# Side-chain replacements in a nanobody designed against CyaY

The surface covered by this nanobody is a face of β-sheet on the iron-sulfur cluster assembly protein CyaY from Sutterellaceae, together with a helical segment and loop residues at its margins. The strands present a tryptophan, a valine, an alanine and a pair of glycines, bordered by polar side chains. All structures and outcomes described here are computed, with nothing measured in the laboratory.

Target sequence: MNQTLFIEKAEALLRKVEDSDALSMADADRSGNVLTIEFDSGEQIVINIQTPTEQVWLASRVTGGFHFSWDGEAWKDSDGEDFWSVLGRAASQLSGETVTFE

Starting binder sequence: EVQLVESGGGVVQPGGSLRLSCAASGFTVSDYDMSWVRQAPGKGPEWVSSIFSIIDYPMYADSVKGRFTISRDNSKNTLYLQMNSLRPEDTALYYCAKDTGDYEEAIRSSQGTLVTVSS

Here is the predicted structure of the unmutated complex.
């Protein structure tokens, strides 16, 4: 994937996360390539666009860190885990509610 | 002026260990995401490990997970990479980098520290 296409896809992904109603219990804040989602406990999910590796990274204390690549259809890590599944799992643990994305 | 000086490389046998250091000046290491990147001769840069500043959490490439540990000492403004169970494929010049957009600049801006794993 060329770098321009990667940036377009990664930006679209972060915009979808920012706009998601499923995260209404948390505060999302975007600064450049970093999107931070903060829950009432003060715990955070950090999502970062990593242009040099053409990956989107996700980290939290409850899930650890993931690096996702665009496979042509979805953002997947090397084990085949989907970005939205990992985000939903992290948000569910940190909020204490069931969080799912479409 | 931002400067990063890598050290601690050397020649080691497979299965051995080394600890790399990255002394930073011109900025505070704890304020930025920091990375280790390596480059074997004739190959492009390969991401090795990063530590997120916001949550102070380490991440690793799959090829080094469980063997390498990234850390930092804020009192010395220094980033570290502890490398255990070294393999010949770990042979490379190792560089530290500030931020996600700086791998090519990090490589141009410093000499790195050479790690050679050979029997």
């Amino acid at each position: 994937m060329n770098q321009t296409l990667f940036i377009e896809k990664a930006e679209a992904l972060l915009r979808k996360v920012e706009d998601s109603d499923a995260l209404s219990m948390a505060d999302a804040d975007r600064s450049g390539n970093v999107l931070t989602i903060e829950f009432d406990s003060g715990e955070q999910i950090v999502i970062n666009i990593q242009t040099p590796t053409e990956q989107v990274w996700l980290a939290s204390r409850v899930t650890g860190g993931f690096h996702f690549s665009w496979d042509g259809e979805a953002w997947k890590d090397s084990d085949g885990e989907d970005f939205w599944s990992v985000l939903g799992r992290a948000a569910s643990q940190l909020s204490g509610e069931t969080v799912t994305f479409e | 002026e931002v400067q990063l000086v890598e050290s601690g490389g050397g020649v080691v046998q497979p299965g051995g260990s080394l600890r790399l250091s990255c002394a930073a000046s011109g900025f505070t290491v704890s304020d930025y995401d920091m990375s280790w990147v390596r480059q074997a001769p004739g190959k492009g840069p390969e991401w090795v490990s990063s530590i997120f500043s916001i949550i102070d959490y380490p991440m690793y490439a799959d090829s080094v997970k469980g063997r390498f540990t990234i850390s930092r000492d804020n009192s010395k403004n220094t980033l570290y990479l502890q490398m255990n169970s070294l393999r010949p494929e770990d042979t490379a010049l190792y560089y530290c980098a500030k931020d996600t957009g700086d791998y090519e600049e990090a490589i141009r801006s410093s000499q790195g520290t050479l790690v050679t794993v050979s029997s």

Residues are numbered sequentially along each chain, without an antibody numbering scheme. In the starting model, binder residues Trp47, Ser50, Phe52 and Met59 gather around the target's Trp57. Binder Ile54 and Ile55 rest on target Val46, with Ile55 also reaching target Ala59, and binder Tyr57 lies against target Gly64. Elsewhere, binder Tyr103 meets target Pro52, and binder Asp62 forms a hydrogen bond with target Ser78. Each step makes one replacement in the best design so far and is judged against that design.

1. The binder bearing Ile54Gln is predicted to perform like the starting design. Isoleucine rests on target Val46, and glutamine keeps that contact while adding a hydrogen bond to target Thr36. The new bond may only repay the cost of taking an amide out of water. Ile54 is retained.

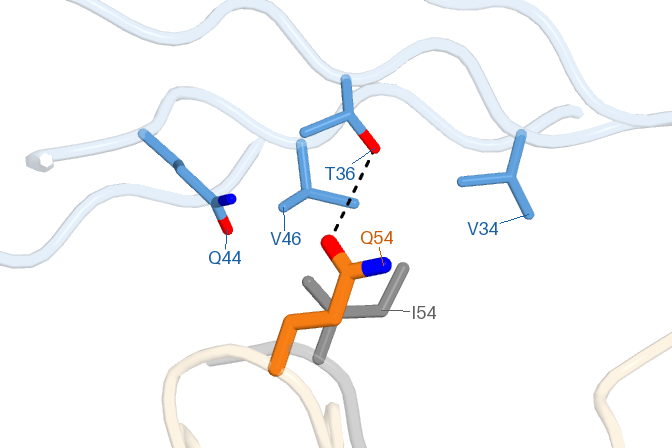
Ile54Gln, with the old side chain in gray, the new one in orange, and target residues Val34, Thr36, Gln44 and Val46 in blue. Each close-up shows one of several predicted models, with close polar atoms joined by dashes; the text counts only contacts that most of the models share.

2. Gly101Met leaves predicted binding to the target essentially unchanged. Glycine only grazes target Pro52, and methionine, for all its length, merely brushes target Gln50 and Pro52. The added hydrophobic surface apparently finds nowhere to bury itself, and the glycine stays.

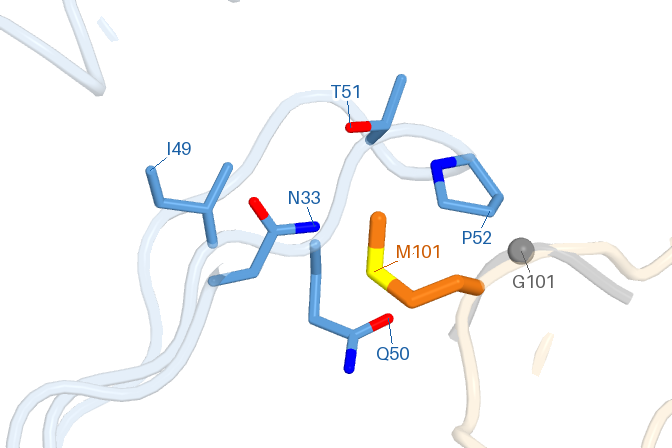
Gly101Met beside target Asn33, Ile49, Gln50, Thr51 and Pro52.

3. Ile54Tyr is expected to impair binding. Whereas isoleucine sits against target Val46, the tyrosine variant cannot be placed reliably on the target, so its contacts are unknown. The aromatic ring may be too bulky for a site that accepts isoleucine or glutamine. The starting design remains the best so far.

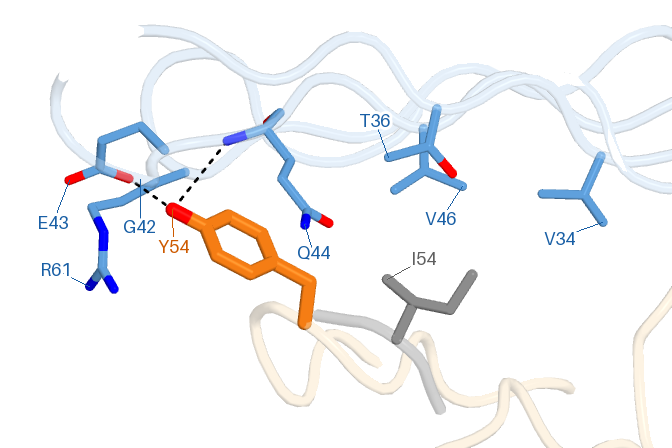
Ile54Tyr with nearby target residues, including Val34, Thr36, Gln44, Val46 and Arg61.

4. As far as binding the target goes, Asp33Gln is computed to be detrimental. The aspartate has no consistent partner on the target, and the position of the glutamine variant is uncertain, so contacts do not explain the loss. An indirect role in supporting the binder's loops is possible. Asp33 is kept.

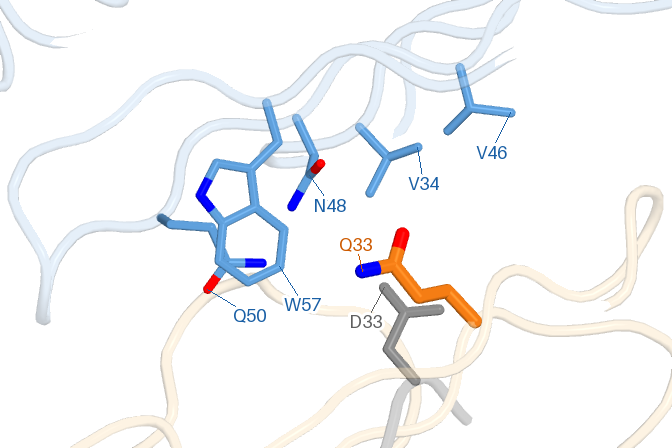
Asp33Gln with target Val34, Val46, Asn48, Gln50 and Trp57.

5. The Tyr57Val variant is predicted to gain a great deal of affinity for the target. Tyrosine contacts target Gly64, while the smaller valine meets both Gly64 and Ala59. Binder Ile55 also gains contacts with target Gln44 and Ser60. Glycine and alanine offer a shallow surface close to the backbone, and a compact side chain plausibly lets the whole binder loop settle onto it. Tyr57Val is carried forward.

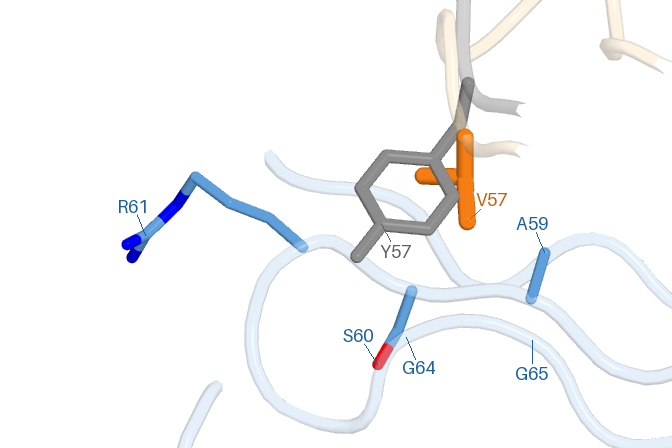
Tyr57Val against target Ala59, Ser60, Arg61, Gly64 and Gly65.

6. The binder bearing Met59Phe is predicted to underperform the best design so far. Methionine lies across target Trp57, Gly65, Phe66 and His67. Phenylalanine adds target Leu58 and Ala59 but gives up His67, and binder Ile55 loses target Gln44. A rigid ring may shift the neighboring packing where a flexible chain adapts to it, so touching more residues need not mean a better fit. Met59 stays.

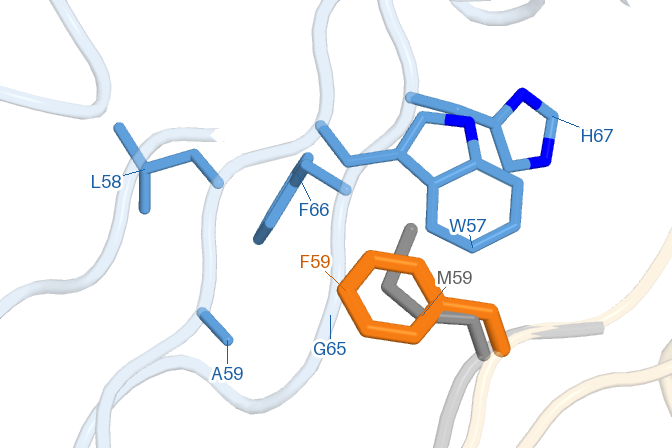
Met59Phe with target Trp57, Leu58, Ala59, Gly65, Phe66 and His67.

7. Val57Phe greatly weakens predicted binding to the target. Valine fits against target Ala59 and Gly64, whereas the phenylalanine variant has no dependable placement. Since phenylalanine, like tyrosine, fares much worse than valine here, the likely difficulty is the ring they share rather than the tyrosine hydroxyl. Val57 is retained.

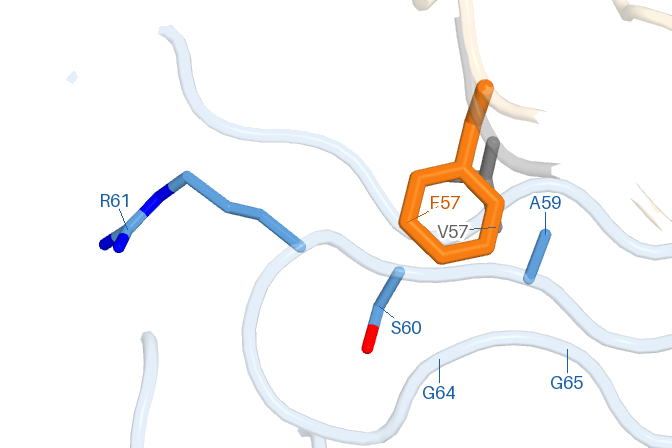
Val57Phe with target Ala59, Ser60, Arg61, Gly64 and Gly65.

8. Pro58Tyr is expected to impair binding severely. Both residues only skim target Gly65, but contacts change elsewhere. Binder Ile54 leaves target Val46 and binder Ile55 leaves target Gln44 and Ser60, while binder Thr100 gains a hydrogen bond to target Asn48 and a contact with target Trp57. Proline restricts the backbone and may hold the preceding loop in place, a role for which the new contacts apparently cannot compensate. The proline is kept.

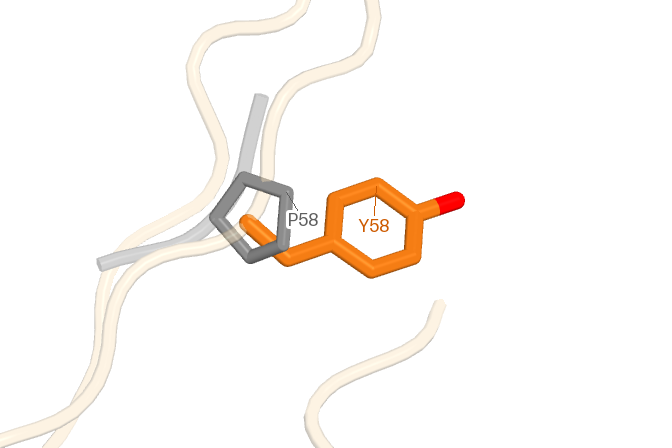
Pro58Tyr, with no target residue near enough to be drawn.

9. For binding to the target, Ile54Trp is modelled as detrimental. Tryptophan rests on target Val46 as isoleucine does, but binder Ile55 loses its contact with target Gln44. Together with the tyrosine result, this suggests that large rings at position 54 crowd the loop without finding new partners. Ile54 stays.

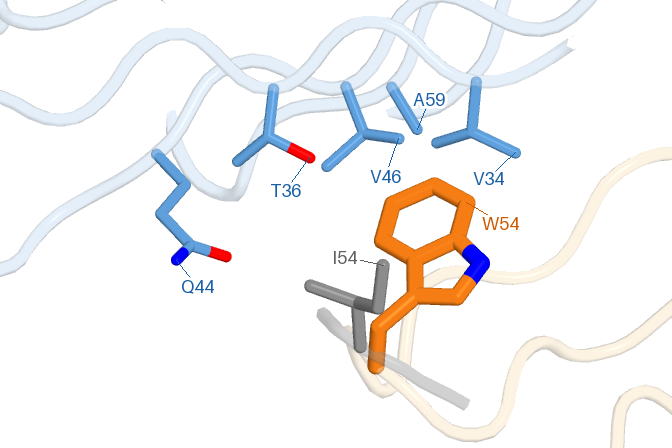
Ile54Trp beside target Val34, Thr36, Gln44, Val46 and Ala59.

10. The Gly101Asp variant is predicted to keep roughly the affinity of the best design so far. Aspartate, like glycine, makes only glancing contact with target Pro52. A position indifferent to both a charge and a long hydrophobic chain probably faces mostly solvent. The replacement is not adopted.

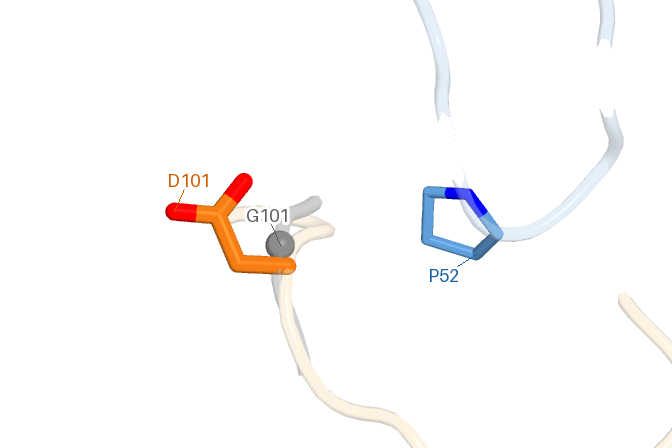
Gly101Asp next to target Pro52.

11. The binder bearing Ile55Gln is computed to fall short of the best design so far. Isoleucine spans target Gln44, Val46, Ala59 and Ser60. Glutamine abandons all of these for target Arg61, while binder Thr100 comes to touch target Trp57. The amide seems poorly suited to the nonpolar patch formed by the target's valine and alanine, and the replacement is discarded.

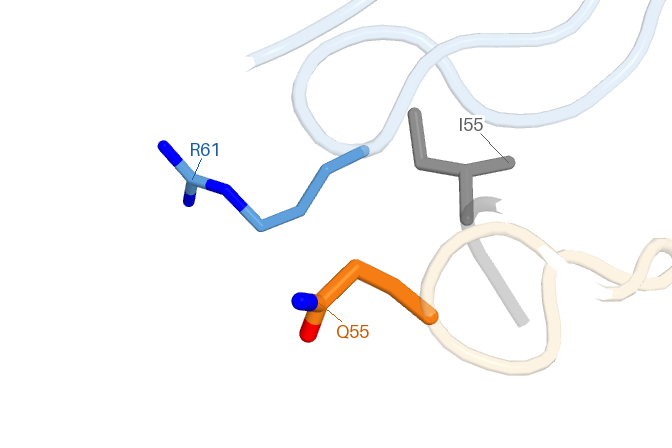
Ile55Gln near target Arg61, with the old binder superimposed on the new pose.

12. Val57Thr weakens modelled binding to the target. Threonine has nearly the shape of valine and meets the same target residues, Ala59 and Gly64, so the contacts alone do not account for the difference. Exchanging a methyl for a hydroxyl probably places a polar group where it loses water without gaining a hydrogen-bond partner. Valine is retained.

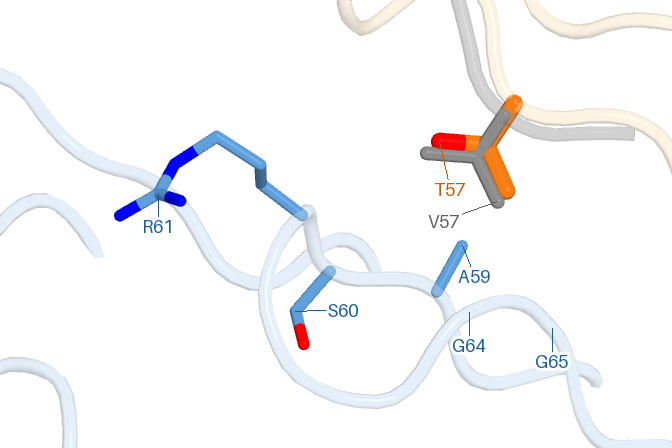
Val57Thr against target Ala59, Ser60, Arg61, Gly64 and Gly65.

13. Ser50Val is expected to improve binding. Both side chains lie against target Trp57, but valine offers the indole ring a nonpolar surface, which is likely a better match than a hydroxyl. Elsewhere, target Gln50 gains a backbone hydrogen bond with binder Thr100 and a hydrogen bond with binder Tyr103, so some of the benefit may come from how that binder loop is seated. The best design so far becomes Ser50Val/Tyr57Val.

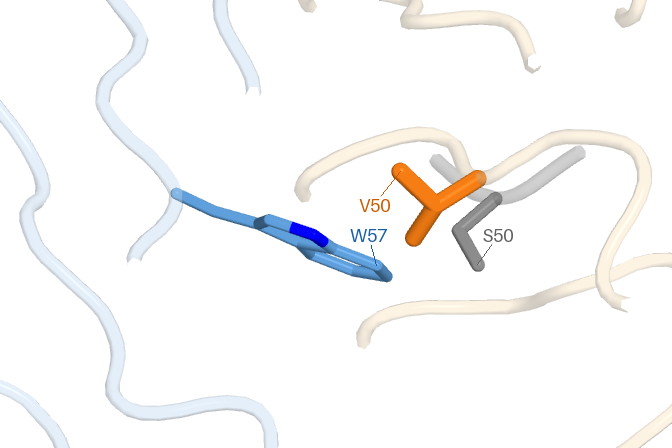
Ser50Val beside target Trp57.

14. As far as predicted binding goes, Val57Phe is strongly detrimental in this new background. Here valine contacts target Gly64. Phenylalanine keeps that contact and reaches target Arg61, but binder Ile55 loses target Ser60. This is consistent with the ring propping the loop away from the sheet, and Val57 stays.

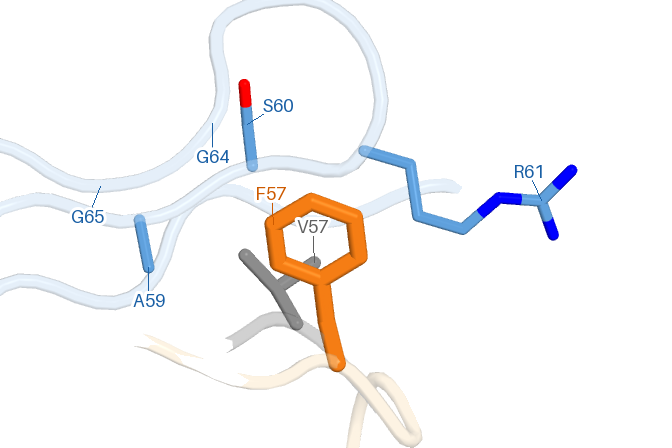
Val57Phe in the Val50 binder, with target Ala59, Ser60, Arg61, Gly64 and Gly65.

15. The Phe52Leu variant is predicted to lose affinity for the target. Phenylalanine bridges target Trp57 and Ala59, whereas leucine reaches only Trp57. The hydrogen bonds from binder Thr100 and Tyr103 to target Gln50 also disappear. Hydrophobicity alone seems insufficient here, and the broad ring may be needed to fill the space over the strand. Phe52 is kept.

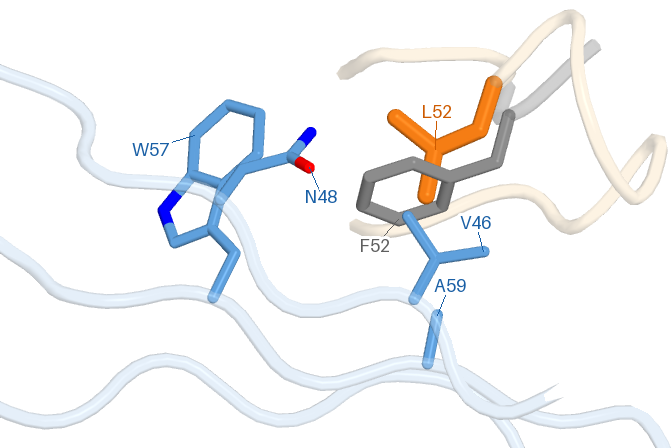
Phe52Leu with target Val46, Asn48, Trp57 and Ala59.

16. The binder bearing Pro58His is modelled as underperforming the best design so far. Proline lightly touches target Gly65, and histidine makes no persistent contact with the target. So small a change hardly explains the loss. As with tyrosine at this position, removal of proline's backbone constraint is a more plausible cause, and Pro58 remains.

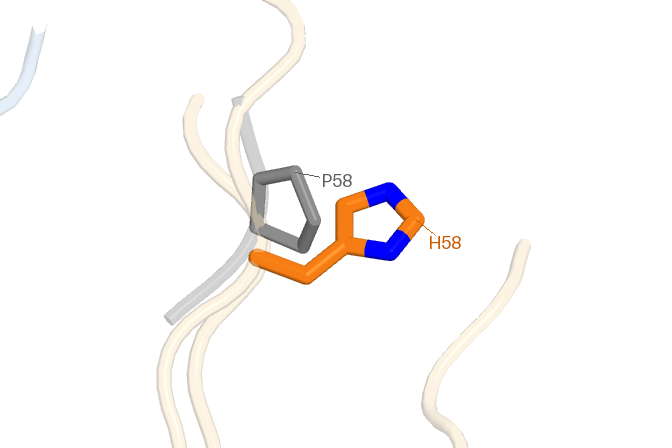
Pro58His, with no target residue close enough to appear.

17. Val57Ile weakens computed binding to the target. Valine contacts target Gly64, while isoleucine, larger by one methylene group, also touches target Ala59, Ser60 and Arg61. Both are nonpolar and β-branched, so the wider reach probably reflects crowding in a space that valine already fills. The replacement is not carried forward.

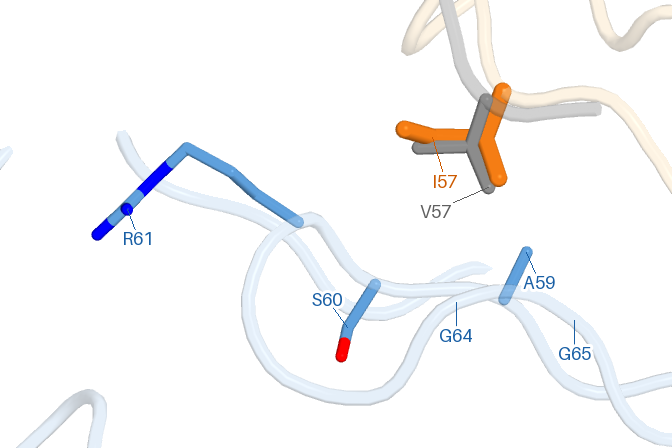
Val57Ile among target Ala59, Ser60, Arg61, Gly64 and Gly65.

18. Ile55Val is expected to improve binding. Valine keeps the contacts that isoleucine makes with target Gln44, Ala59 and Ser60 and gives up the one with target Val46. A lost contact does not itself explain a gain, but the shorter side chain may sit more easily against the sheet while staying nonpolar, unlike glutamine. Ile55Val joins the best design so far.

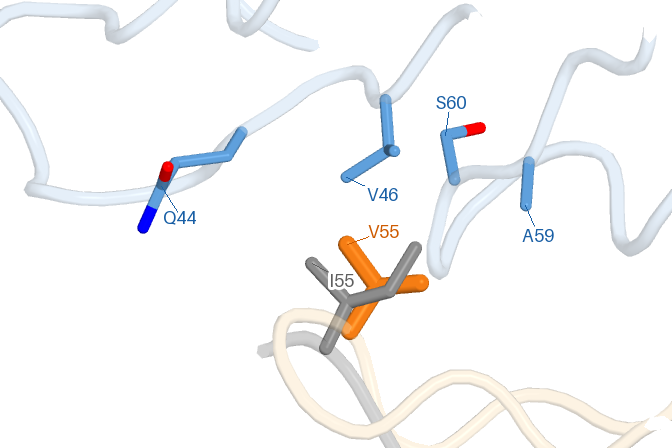
Ile55Val with target Gln44, Val46, Ala59 and Ser60.

19. For binding to the target, Val57Phe is predicted to be highly detrimental in the Val55 background. Valine at position 57 meets target Ala59 and Gly64, while phenylalanine retains only Gly64. Shortening the nearby side chain apparently makes no room for the ring, and Val57 is retained.

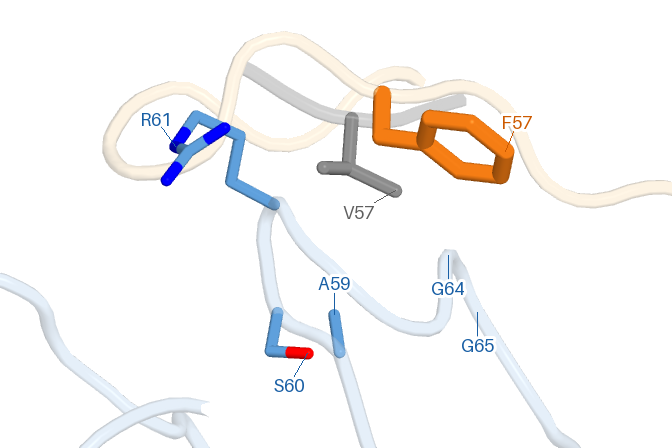
Val57Phe in the Val50/Val55 binder, with target Ala59, Ser60, Arg61, Gly64 and Gly65.

The best design of the series is Ser50Val/Ile55Val/Tyr57Val. Its interface is modelled with confidence, and it is predicted to bind far better than the starting design.

Final binder sequence: EVQLVESGGGVVQPGGSLRLSCAASGFTVSDYDMSWVRQAPGKGPEWVSVIFSIVDVPMYADSVKGRFTISRDNSKNTLYLQMNSLRPEDTALYYCAKDTGDYEEAIRSSQGTLVTVSS

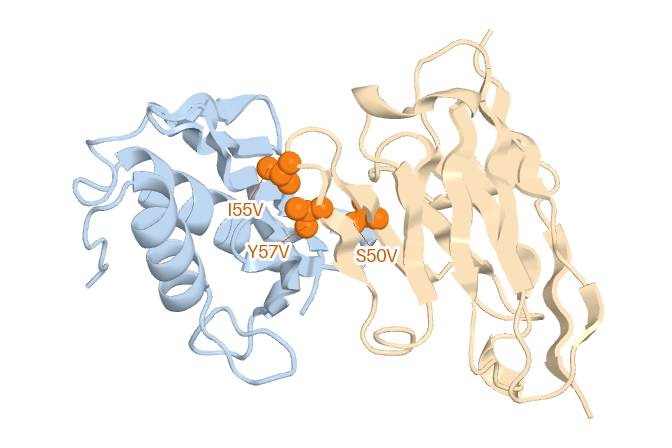
The final complex, with the target in pale blue, the binder in pale orange, and the side chains that differ from the start as orange spheres.

The predictions favor a binder that surrounds the target's Trp57 with nonpolar side chains: Trp47, Val50, the aromatic Phe52 and the flexible Met59. Beside this cluster they favor compact valines at binder positions 55 and 57, lying over the shallow surface around target Ala59, Ser60 and Gly64, with binder Pro58 probably maintaining the shape of the loop. Hydrogen bonds complete the final model, from binder Thr100 and Tyr103 to target Gln50, from binder Asp62 to target Ser78, and through the backbone between binder Tyr60 and target His67, although no replacement tests these directly.

Binder position 57 appears especially demanding, since aromatic rings carry a large predicted penalty and even isoleucine or threonine is worse than valine. The predictions also disfavor large rings at binder position 54, glutamine at 33 or 55, leucine at 52, phenylalanine at 59, and tyrosine or histidine in place of Pro58. Glutamine at 54 and methionine or aspartate at 101 are tolerated without benefit. On this face of CyaY, the favored side chain is generally a nonpolar one sized to the available space, even when a larger one would touch more of the target.